# Designing a nanobody against UPF0102 protein GCM10011511_10800

The target is UPF0102 protein GCM10011511_10800, a bacterial protein from Bacteroidota, and the binder is a nanobody. Residues are numbered sequentially along each chain.

Target sequence: MPSNTEIGSRGEMLAAQWLTKQGFDILKRNFRHGRYEVDIIAGRNAILHFIEVKSRRSITYGHPEESISRKKLEHILQGAAGWLCQWPGYRRVQYDVLAITIRNGAPPEYAFFEDVYL

Starting nanobody sequence: QVQLQESGGGLVQAGGSLRLSCAASGRTSSILVVGWFRKAPGKEREFVAAINWSDGSTYYADSVKGRFAFSRDNAKNTVYLQMNSLKPEDTAVYYCVALARLVSSRSGFSGIFYWGQGTQVTVSS

Backbone model:
Amino acid sequence: MPSNTEIGSRGEMLAAQWLTKQGFDILKRNFRHGRYEVDIIAGRNAILHFIEVKSRRSITYGHPEESISRKKLEHILQGAAGWLCQWPGYRRVQYDVLAITIRNGAPPEYAFFEDVYL
Amino acid sequence: QVQLQESGGGLVQAGGSLRLSCAASGRTSSILVVGWFRKAPGKEREFVAAINWSDGSTYYADSVKGRFAFSRDNAKNTVYLQMNSLKPEDTAVYYCVALARLVSSRSGFSGIFYWGQGTQVTVSS
């Protein structure tokens, strides 16, 4: 039985692969500022996306769009802002969630929630 | 929603100094960072410097560290770029840029970049 660490590591790998297939340019993985981190920073269509990757073994419960605090989001954007300004081709920044459901005997399922509501 | 107006450009001899200003208006409470980019003929647009609006942290491109200094006047919603020891390769159009929070987004977290019209800096040898 894979550990939670193994599922999380596979989820981030799957996310990067899936996002690349959707036309995203992967700019940074595991970005950290202070005690906050973002799993993936990716660009597409002049938008920088801060993407939280959430992995689950089953679609039994809950959509993953919940539970990031306003303070965390504000801190991440503020802490990353100087770094993001180094990419002058982008016009907007937003926060997204990519949910990946990993099921026995089936391909992974992907749900991409853009500009997640708090 | 945010407007940026640059000023302070001009012609200066190598080794000289200039101070660029960028005045922000509109929804200035939404500003998260203000920065400067430059575009020289035949070159790609280049990051120069940025200041984080909340904590005052500054960021500089390696090519300008030690020569350029970023500051701001909160009362006037204005940032300044003091450019010292100027070199001919600093010749460019300098653009002020702001990253501002887009309040109408679903998350309240999305940001948008606003750009000024640019100010020319020319450094003669």
């Amino acid at each position: 039985m894979p550990s939670n660490t193994e599922i999380g590591s596979r989820g981030e790998m799957l996310a990067a692969q899936w996002l690349t297939k959707q036309g995203f340019d992967i700019l940074k993985r595991n970005f950290r500022h202070g005690r906050y981190e973002v799993d993936i920073i990716a660009g597409r269509n002049a938008i920088l996306h801060f993407i939280e990757v959430k992995s689950r073994r089953s679609i039994t419960y809950g959509h993953p769009e919940e539970s990031i605090s306003r303070k965390k989001l504000e801190h991440i954007l503020q802490g990353a802002a100087g770094w993001l300004c180094q990419w002058p081709g982008y016009r907007r920044v937003q926060y997204d969630v990519l949910a990946i459901t990993i099921r026995n005997g089936a391909p992974p399922e992907y749900a991409f929630f853009e500009d997640v509501y708090l | 929603q945010v407007q940026l107006q640059e000023s302070g450009g001009g012609l200066v001899q190598a080794g000289g100094s200039l101070r660029l200003s960028c005045a922000a208006s509109g929804r200035t409470s939404s500003i998260l960072v203000v920065g400067w980019f430059r575009k020289a003929p035949g070159k790609e647009r280049e990051f120069v410097a940025a200041i984080n609006w909340s904590d005052g942290s500054t960021y500089y491109a390696d090519s300008v560290k030690g020569r350029f200094a970023f500051s701001r006047d909160n009362a006037k919603n204005t940032v300044y770029l003091q450019m010292n020891s100027l070199k001919p390769e600093d010749t460019a159009v300098y653009y002020c840029v702001a990253l501002a929070r887009l309040v109408s987004s679903r998350s309240g977290f999305s940001g948008i970049f606003y750009w000024g019209q640019g100010t020319q800096v020319t450094v003669s040898s």

Everything below is computed, not measured: the structures are predicted, and each change in binding reflects how a structure prediction model scores that variant's interface.

## L99W, S107L and S110N

This variant makes three mutations in CDR3: L99W, S107L and S110N. It is predicted to bind about as well as the parent sequence, here the starting nanobody. Leu99 touches the target only lightly, while Trp99 packs against the target's Leu84, Arg91 and Val93. Ser107 and Ser110 both hydrogen-bond to the target's Asp115. Leu107 gives up that bond and packs on Tyr117 instead, and Asn110 turns to Arg92. The new packing may simply offset the lost polar contacts. The parent sequence stays as it was.

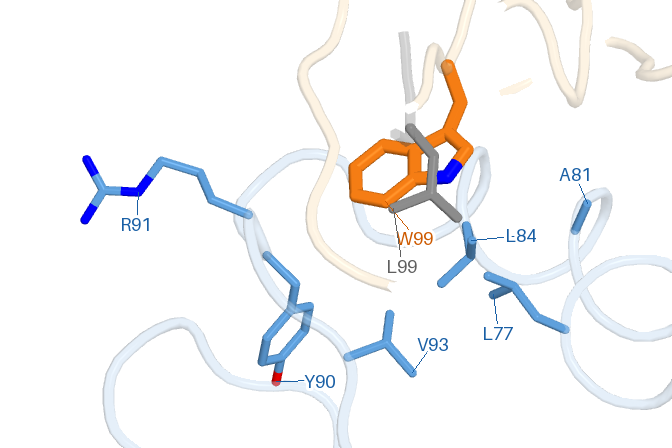
Close-up of L99W, with the old side chain in gray, the new one in orange, and the target's Leu77, Ala81, Leu84, Tyr90, Arg91 and Val93 in blue. Here and below, any dashes link polar atoms that lie close in one sampled model; a bond that most other predictions lack is treated as absent in the text.

## I112W

I112W is a single mutation near the end of CDR3. The predicted effect on binding is neutral. Ile112 packs on the target's Arg92, and Trp112 reaches both Arg91 and Arg92. Elsewhere, the binder's Ser107 and Ser110 lose their hydrogen bonds to the target's Asp115. A large aromatic ring can lie well against arginine side chains, but here that gain is probably balanced by the polar contacts that disappear. The mutation is not carried forward.

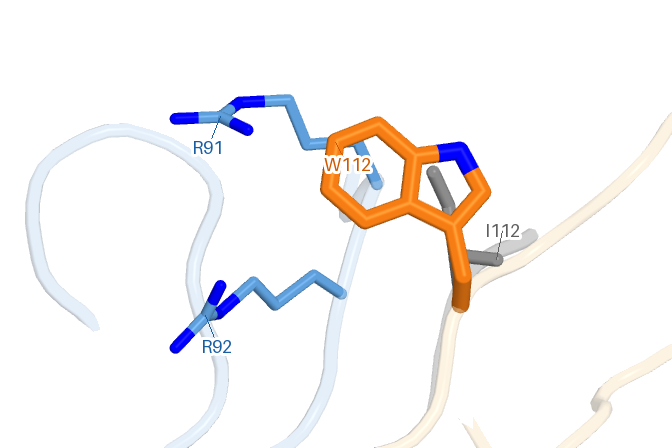
Close-up of I112W beside the target's Arg91 and Arg92.

## S105G

S105G removes a small polar side chain from the middle of CDR3. Binding is predicted to stay much the same. Ser105 makes only slight contact with the target's Asp115, and Gly105 makes equally slight contact with Tyr117. With so little interaction to lose, a flat result is unsurprising. Two packing contacts made by other binder residues, Arg45 on Pro88 and Ile112 on Arg92, also drop out without a visible penalty. The starting nanobody remains the parent sequence.

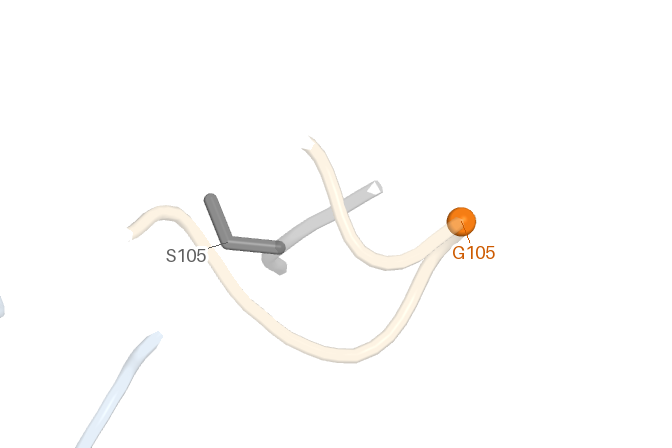
Close-up of S105G, with the old binder laid onto the new pose; no target residue is close enough to be drawn.

## V33A and I112W

This variant pairs V33A, in CDR1, with I112W, in CDR3. It is predicted to improve binding. Both Val33 and Ala33 pack on the target's Ala81, but the binder shifts its position. Its Ala50 now packs on Cys85, Asn52 adds a hydrogen bond to the backbone of Gly79, and Asp55 forms one with His33. Trp112, by contrast, makes only light contact with Arg91.

I112W alone left predicted binding unchanged, so the gain depends on V33A, either by itself or in combination. One plausible reason is that the smaller alanine lets the nanobody settle differently against the helix. Both mutations are carried forward into the new parent sequence.

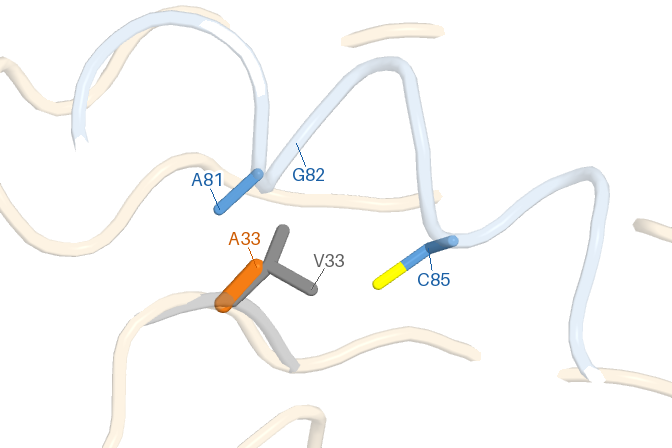
Close-up of V33A, with the old binder laid onto the new pose, near the target's Ala81, Gly82 and Cys85.

## A50L and R101I

A50L enlarges a CDR2 side chain, and R101I replaces a charged CDR3 residue with a hydrophobic one. Together they are predicted to impair binding. Ala50 packs on the target's Cys85, whereas Leu50 packs on Ala81. Arg101 forms a salt bridge with Glu74; Ile101 loses it but packs on Leu73, Glu74 and Leu77. The binder shifts again, and its Ala33, Phe37 and Phe47 each lose a packing contact. The extra bulk at position 50 may drive that shift, though the paired mutations cannot be separated. Neither is kept.

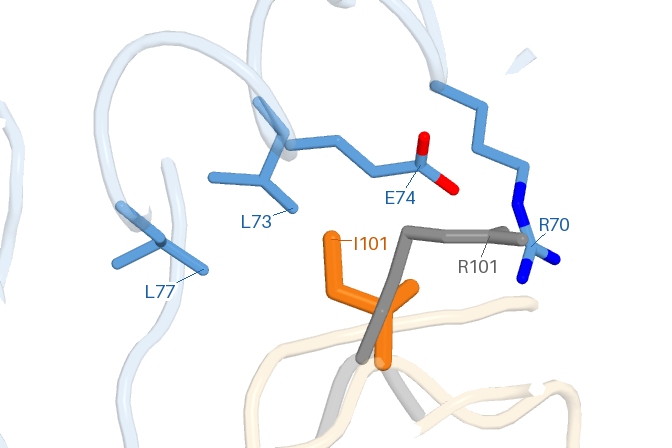
Close-up of R101I, with the old binder laid onto the new pose, near the target's Arg70, Leu73, Glu74 and Leu77.

## L32F, A33L and S104D

Here two neighboring CDR1 residues grow larger, through L32F and A33L, while S104D adds a negative charge in CDR3. The variant is predicted to weaken binding greatly. In the parent sequence, Leu32 packs on the target's Leu77, Ala33 packs on Ala81, and Ser104 lies loosely beside Arg70. With the mutations, the model no longer places the binder reliably, so there are no new contacts to interpret. Crowding in CDR1 is a possible cause, but nothing here isolates it. The parent sequence is unchanged.

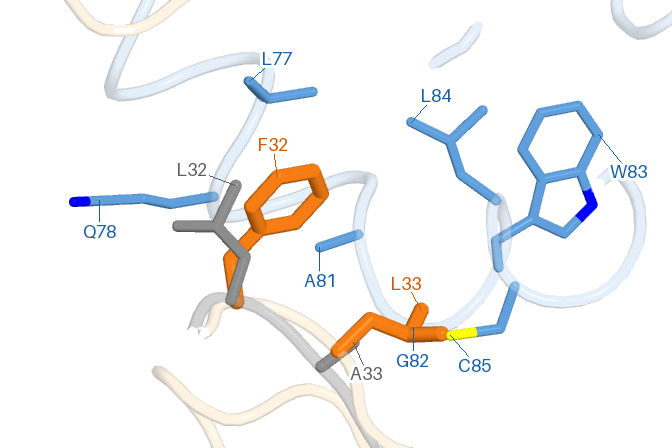
Close-up of A33L and L32F, with the variant laid onto the earlier design's pose, near the target's Leu77, Gln78, Ala81, Gly82, Trp83, Leu84 and Cys85.

## A33L and F109N

A33L appears again, this time with F109N in CDR3. The predicted effect is strongly negative. Ala33 packs on the target's Ala81. Phe109 covers Arg70, Leu73 and Glu74, and its backbone pairs with that of Val93. Once more, the model finds no dependable placement for the variant. Exchanging a large hydrophobic ring for a polar asparagine probably costs packing, but A33L may contribute as well. Both mutations are dropped.

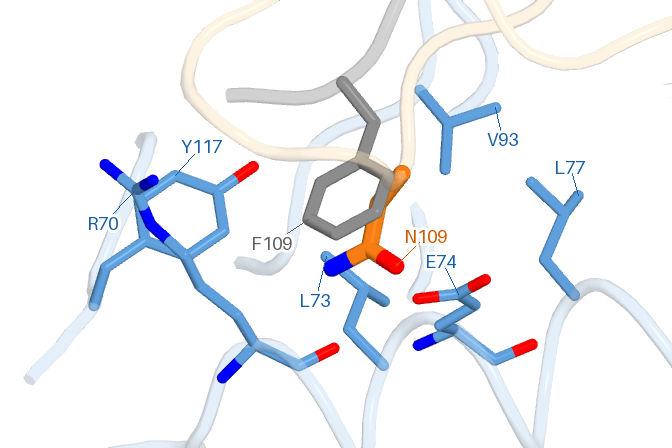
Close-up of F109N, with the variant laid onto the earlier design's pose, near the target's Arg70, Leu73, Glu74, Leu77, Val93 and Tyr117.

## N52F, R101E and S104P

This variant combines N52F in CDR2 with R101E and S104P in CDR3. It is predicted to impair binding severely. Asn52 hydrogen-bonds to the backbone of the target's Gln78 and Gly79, which phenylalanine's side chain cannot do. Arg101 forms a salt bridge with Glu74, while Ser104 has only light contact with Arg70. The variant's own placement is too uncertain to read. Putting Glu101 near the target's Glu74 would set two negative charges close together, a likely problem, though not one that can be singled out. The parent sequence stands.

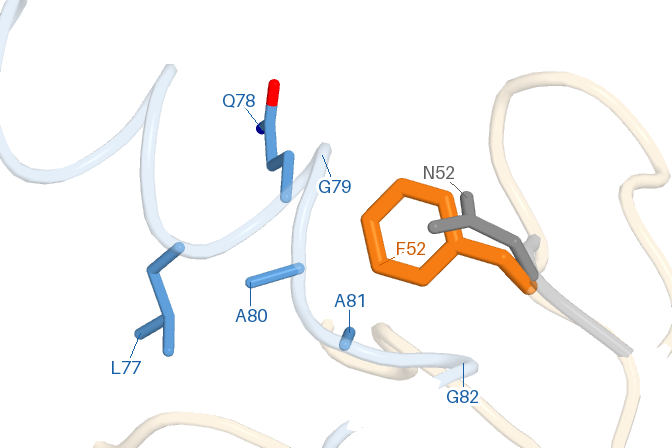
Close-up of N52F, with the variant laid onto the earlier design's pose, near the target's Leu77, Gln78, Gly79, Ala80, Ala81 and Gly82.

## L99F and S105R

L99F and S105R both fall in CDR3. Predicted binding is essentially unchanged. Leu99 packs on the target's Ala81 and Leu84, and Phe99 keeps those contacts while adding Leu77 and Val93. Ser105 hydrogen-bonds through its backbone to Arg70, but Arg105 has no lasting contact with the target. The wider hydrophobic packing at position 99 may be offset by the loss at 105. Neither mutation is carried forward.

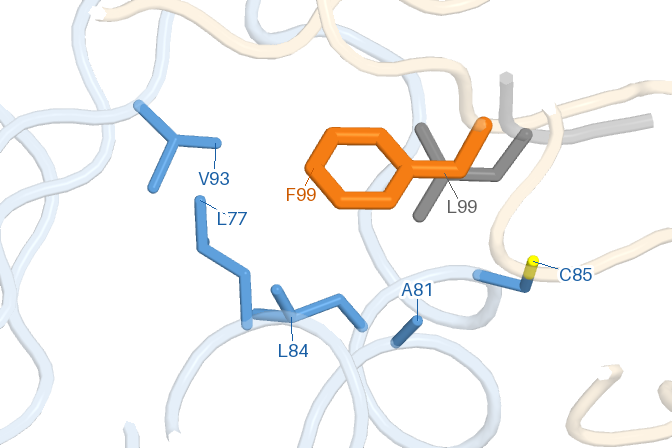
Close-up of L99F near the target's Leu77, Ala81, Leu84, Cys85 and Val93.

## I51Y, N52H and Y59H

Three mutations change CDR2 and its edge: I51Y, N52H and Y59H. The variant is predicted to weaken binding. Ile51 only brushes the target's Gly82, and Tyr51 makes no stable contact. His52 keeps the hydrogen bond to the backbone of Gln78 and packs on that residue, but loses the bond to Gly79. Tyr59 packs on Gly82 and Trp83, whereas His59 hydrogen-bonds to Gln86. The binder also shifts, rearranging its CDR3 contacts. The loss of tyrosine's larger packing surface may matter, but the three effects remain tangled. The parent sequence is retained.

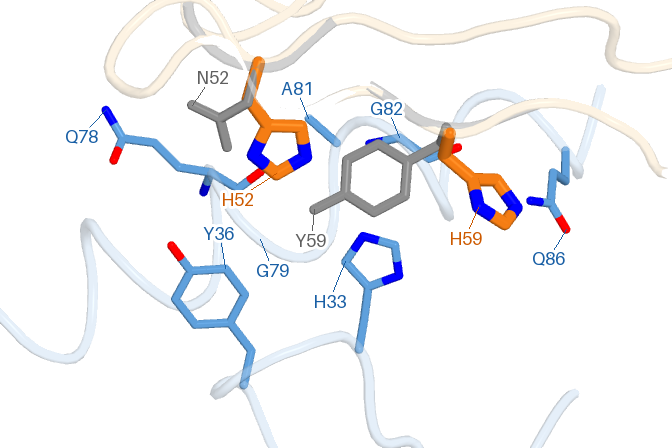
Close-up of N52H and Y59H, with the old binder laid onto the new pose, near the target's His33, Tyr36, Gln78, Gly79, Ala81, Gly82 and Gln86.

## G111L

G111L gives a bare CDR3 position a hydrophobic side chain. It is predicted to strengthen binding. Gly111 contributes a backbone-to-backbone hydrogen bond with the target's Arg91. Leu111 preserves that bond and also packs on Leu77, Tyr90, Arg91 and Arg92. Because this is the only mutation, the predicted gain belongs to it, and the likely reason is the added hydrophobic packing. G111L joins V33A and I112W in the new parent sequence.

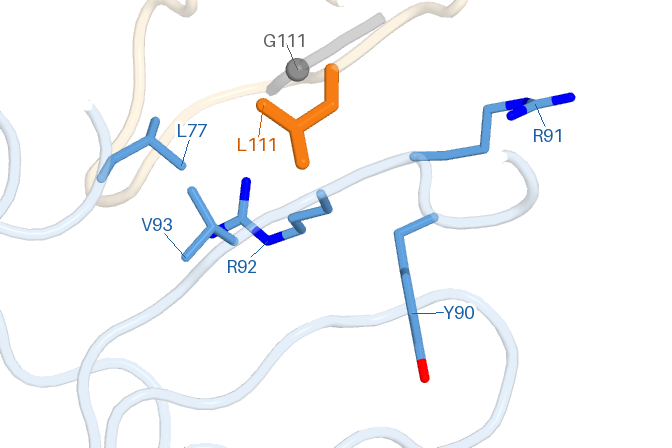
Close-up of G111L near the target's Leu77, Tyr90, Arg91, Arg92 and Val93.

## N52S

N52S shortens a polar side chain in CDR2. The predicted effect is neutral. Asn52 hydrogen-bonds to the backbone of the target's Gln78 and Gly79; Ser52 does so to the backbone of Gly82 instead. The binder's Leu32 also loses its packing on Ala81. Serine is small but still polar, which may be enough to keep this position useful. On its own, the mutation is not adopted.

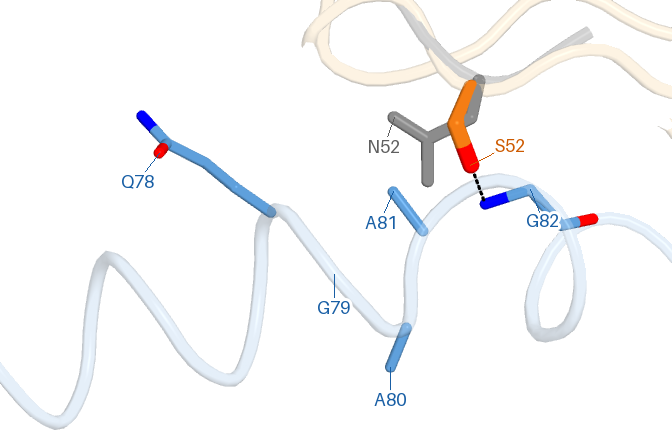
Close-up of N52S near the target's Gln78, Gly79, Ala80, Ala81 and Gly82.

## S54D

S54D places a negative charge in CDR2. Binding is predicted to remain about the same. Ser54 lightly touches the target's Gln78, and Asp54 packs on it more firmly. Meanwhile, the binder's Arg106 loses a backbone hydrogen bond to Arg70. Gln78 is uncharged, so the new charge probably has little to gain there. The parent sequence does not change.

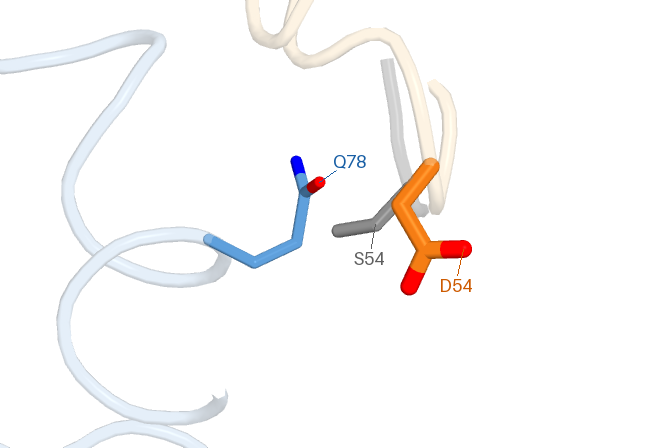
Close-up of S54D beside the target's Gln78.

## L99V

L99V trims a hydrophobic CDR3 side chain. Predicted binding holds steady. Leu99 packs on the target's Ala81, while the shorter Val99 packs on Leu84. A few contacts made by the binder's Phe47, Phe109 and Leu111 also fall away. Valine is still hydrophobic, which may explain why the position tolerates it. Leu99 stays in the parent sequence.

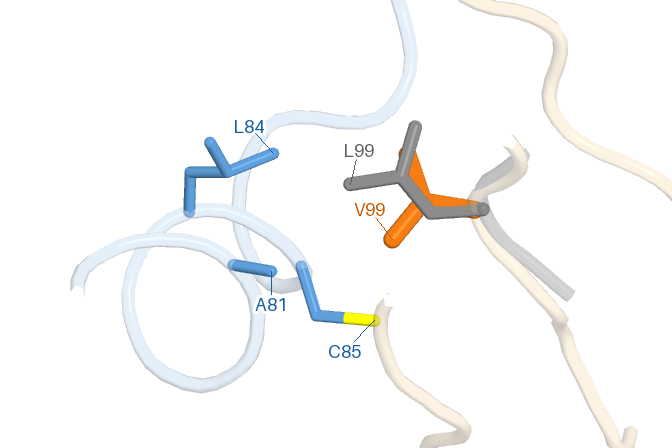
Close-up of L99V near the target's Ala81, Leu84 and Cys85.

## F109I and F113L

F109I and F113L replace two aromatic CDR3 residues with smaller hydrophobic ones. The pair is predicted to leave binding roughly where it was. Ile109 still packs on the target's Leu73, Glu74 and Leu77 and keeps the backbone pairing with Val93, though it loses the packing of Phe109 on Arg70 and Val93. Phe113 and Leu113 both pack on Pro88. Retained hydrophobic character probably accounts for the small effect. Neither mutation is carried forward.

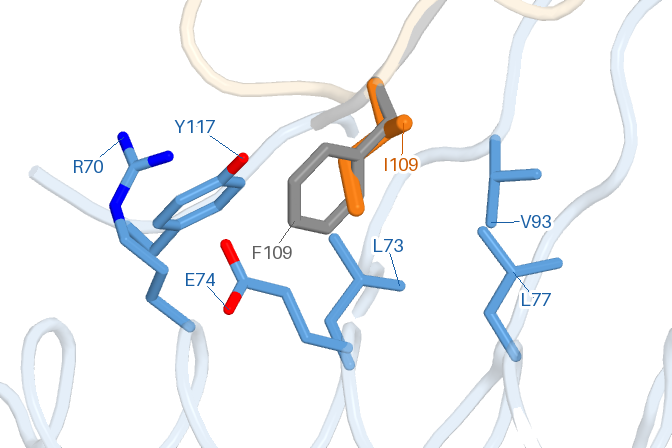
Close-up of F109I near the target's Arg70, Leu73, Glu74, Leu77, Val93 and Tyr117.

## A33G, F109N and L111G

This variant combines A33G in CDR1 with F109N and L111G in CDR3, the last restoring the original glycine. It is predicted to impair binding by a wide margin. Ala33 packs on the target's Ala81, but Gly33 barely reaches the helix. Asn109 keeps only faint contact with Leu77 and Val93, and its backbone pairing is gone. Gly111 likewise loses most of what Leu111 held. Hydrophobic packing shrinks at all three positions, a likely reason for the drop, although their shares are unknown. The parent sequence remains in place.

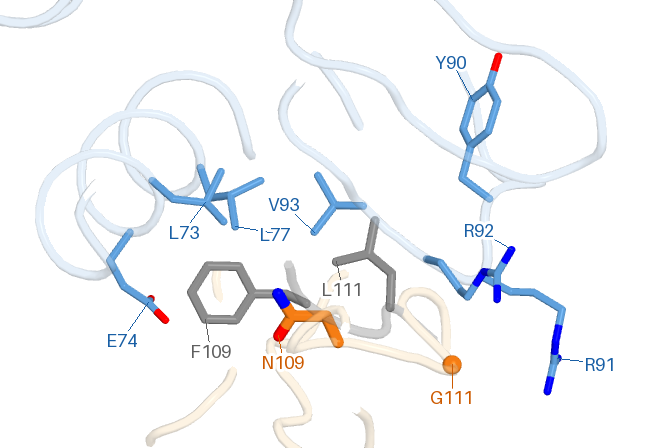
Close-up of F109N and L111G near the target's Leu73, Glu74, Leu77, Tyr90, Arg91, Arg92 and Val93.

## L32I, N52S and R101L

L32I in CDR1, N52S in CDR2 and R101L in CDR3 are made together. The predicted effect on binding is positive. Ile32 keeps its packing on the target's Ala81 but not on Leu77. Ser52 hydrogen-bonds to the backbone of Gly79 and Gly82, and the binder's Ser54 gains a similar bond to Gln78. Leu101 gives up the salt bridge with Glu74 and packs on Leu77.

N52S alone made little predicted difference, so the improvement requires L32I, R101L or some combination. Leucine's hydrophobic match with Leu77 may help. All three mutations are carried forward.

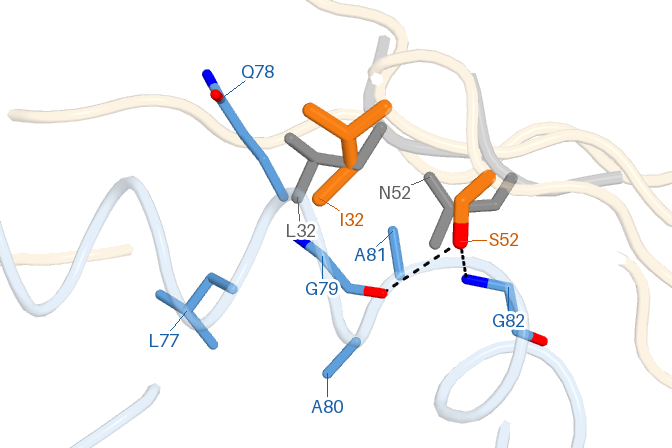
Close-up of N52S and L32I near the target's Leu77, Gln78, Gly79, Ala80, Ala81 and Gly82.

## The final design

The last variant is the best overall. It carries L32I, V33A, N52S, R101L, G111L and I112W, and it is predicted to bind far more strongly than the starting nanobody.

Final nanobody sequence: QVQLQESGGGLVQAGGSLRLSCAASGRTSSIIAVGWFRKAPGKEREFVAAISWSDGSTYYADSVKGRFAFSRDNAKNTVYLQMNSLKPEDTAVYYCVALALLVSSRSGFSLWFYWGQGTQVTVSS

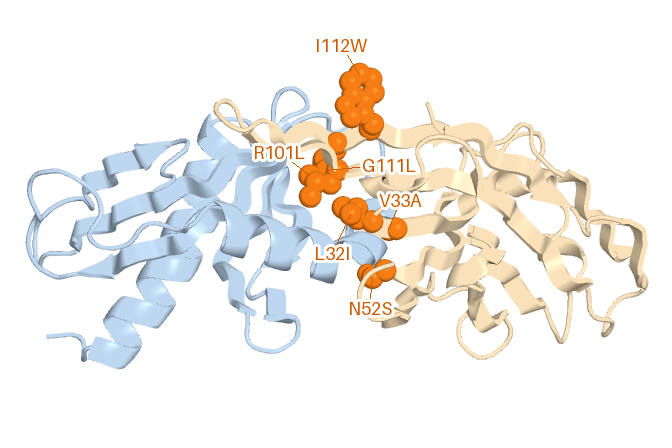
The whole final complex, with the target in pale blue, the binder in pale orange, and the side chains that differ from the start as orange spheres.

## What this target wants from a binder

The predictions favor a nanobody that lays small and hydrophobic side chains along the target's helix, around Leu73, Leu77, Ala81 and Cys85, while CDR3 pairs with the backbone of Arg91 and Val93.

In CDR1, position 33 favors alanine. Leucine there appears in two variants with severe predicted losses and glycine in a third, always with other mutations. Isoleucine suits position 32 in the final combination. In CDR2, position 52 favors a small polar side chain that can reach the helix backbone; phenylalanine and histidine appear only in weaker predicted variants. Keeping Ala50 and Tyr59 is the cautious choice, since their replacements were tested only in groups that lost predicted binding.

In CDR3, position 111 gives the clearest lesson: leucine is predicted to beat glycine. Position 109 wants a hydrophobic side chain. Isoleucine is tolerated alongside F113L, while asparagine accompanies large predicted losses both times. Position 99 accepts several hydrophobic residues with little predicted change. Position 101 is less settled: leucine belongs to the best design, but isoleucine and glutamate occur in weaker combinations, and glutamate would face the target's Glu74.

The main things to avoid are extra bulk at position 33 and polar replacements at position 109, with the reminder that neither was tested alone.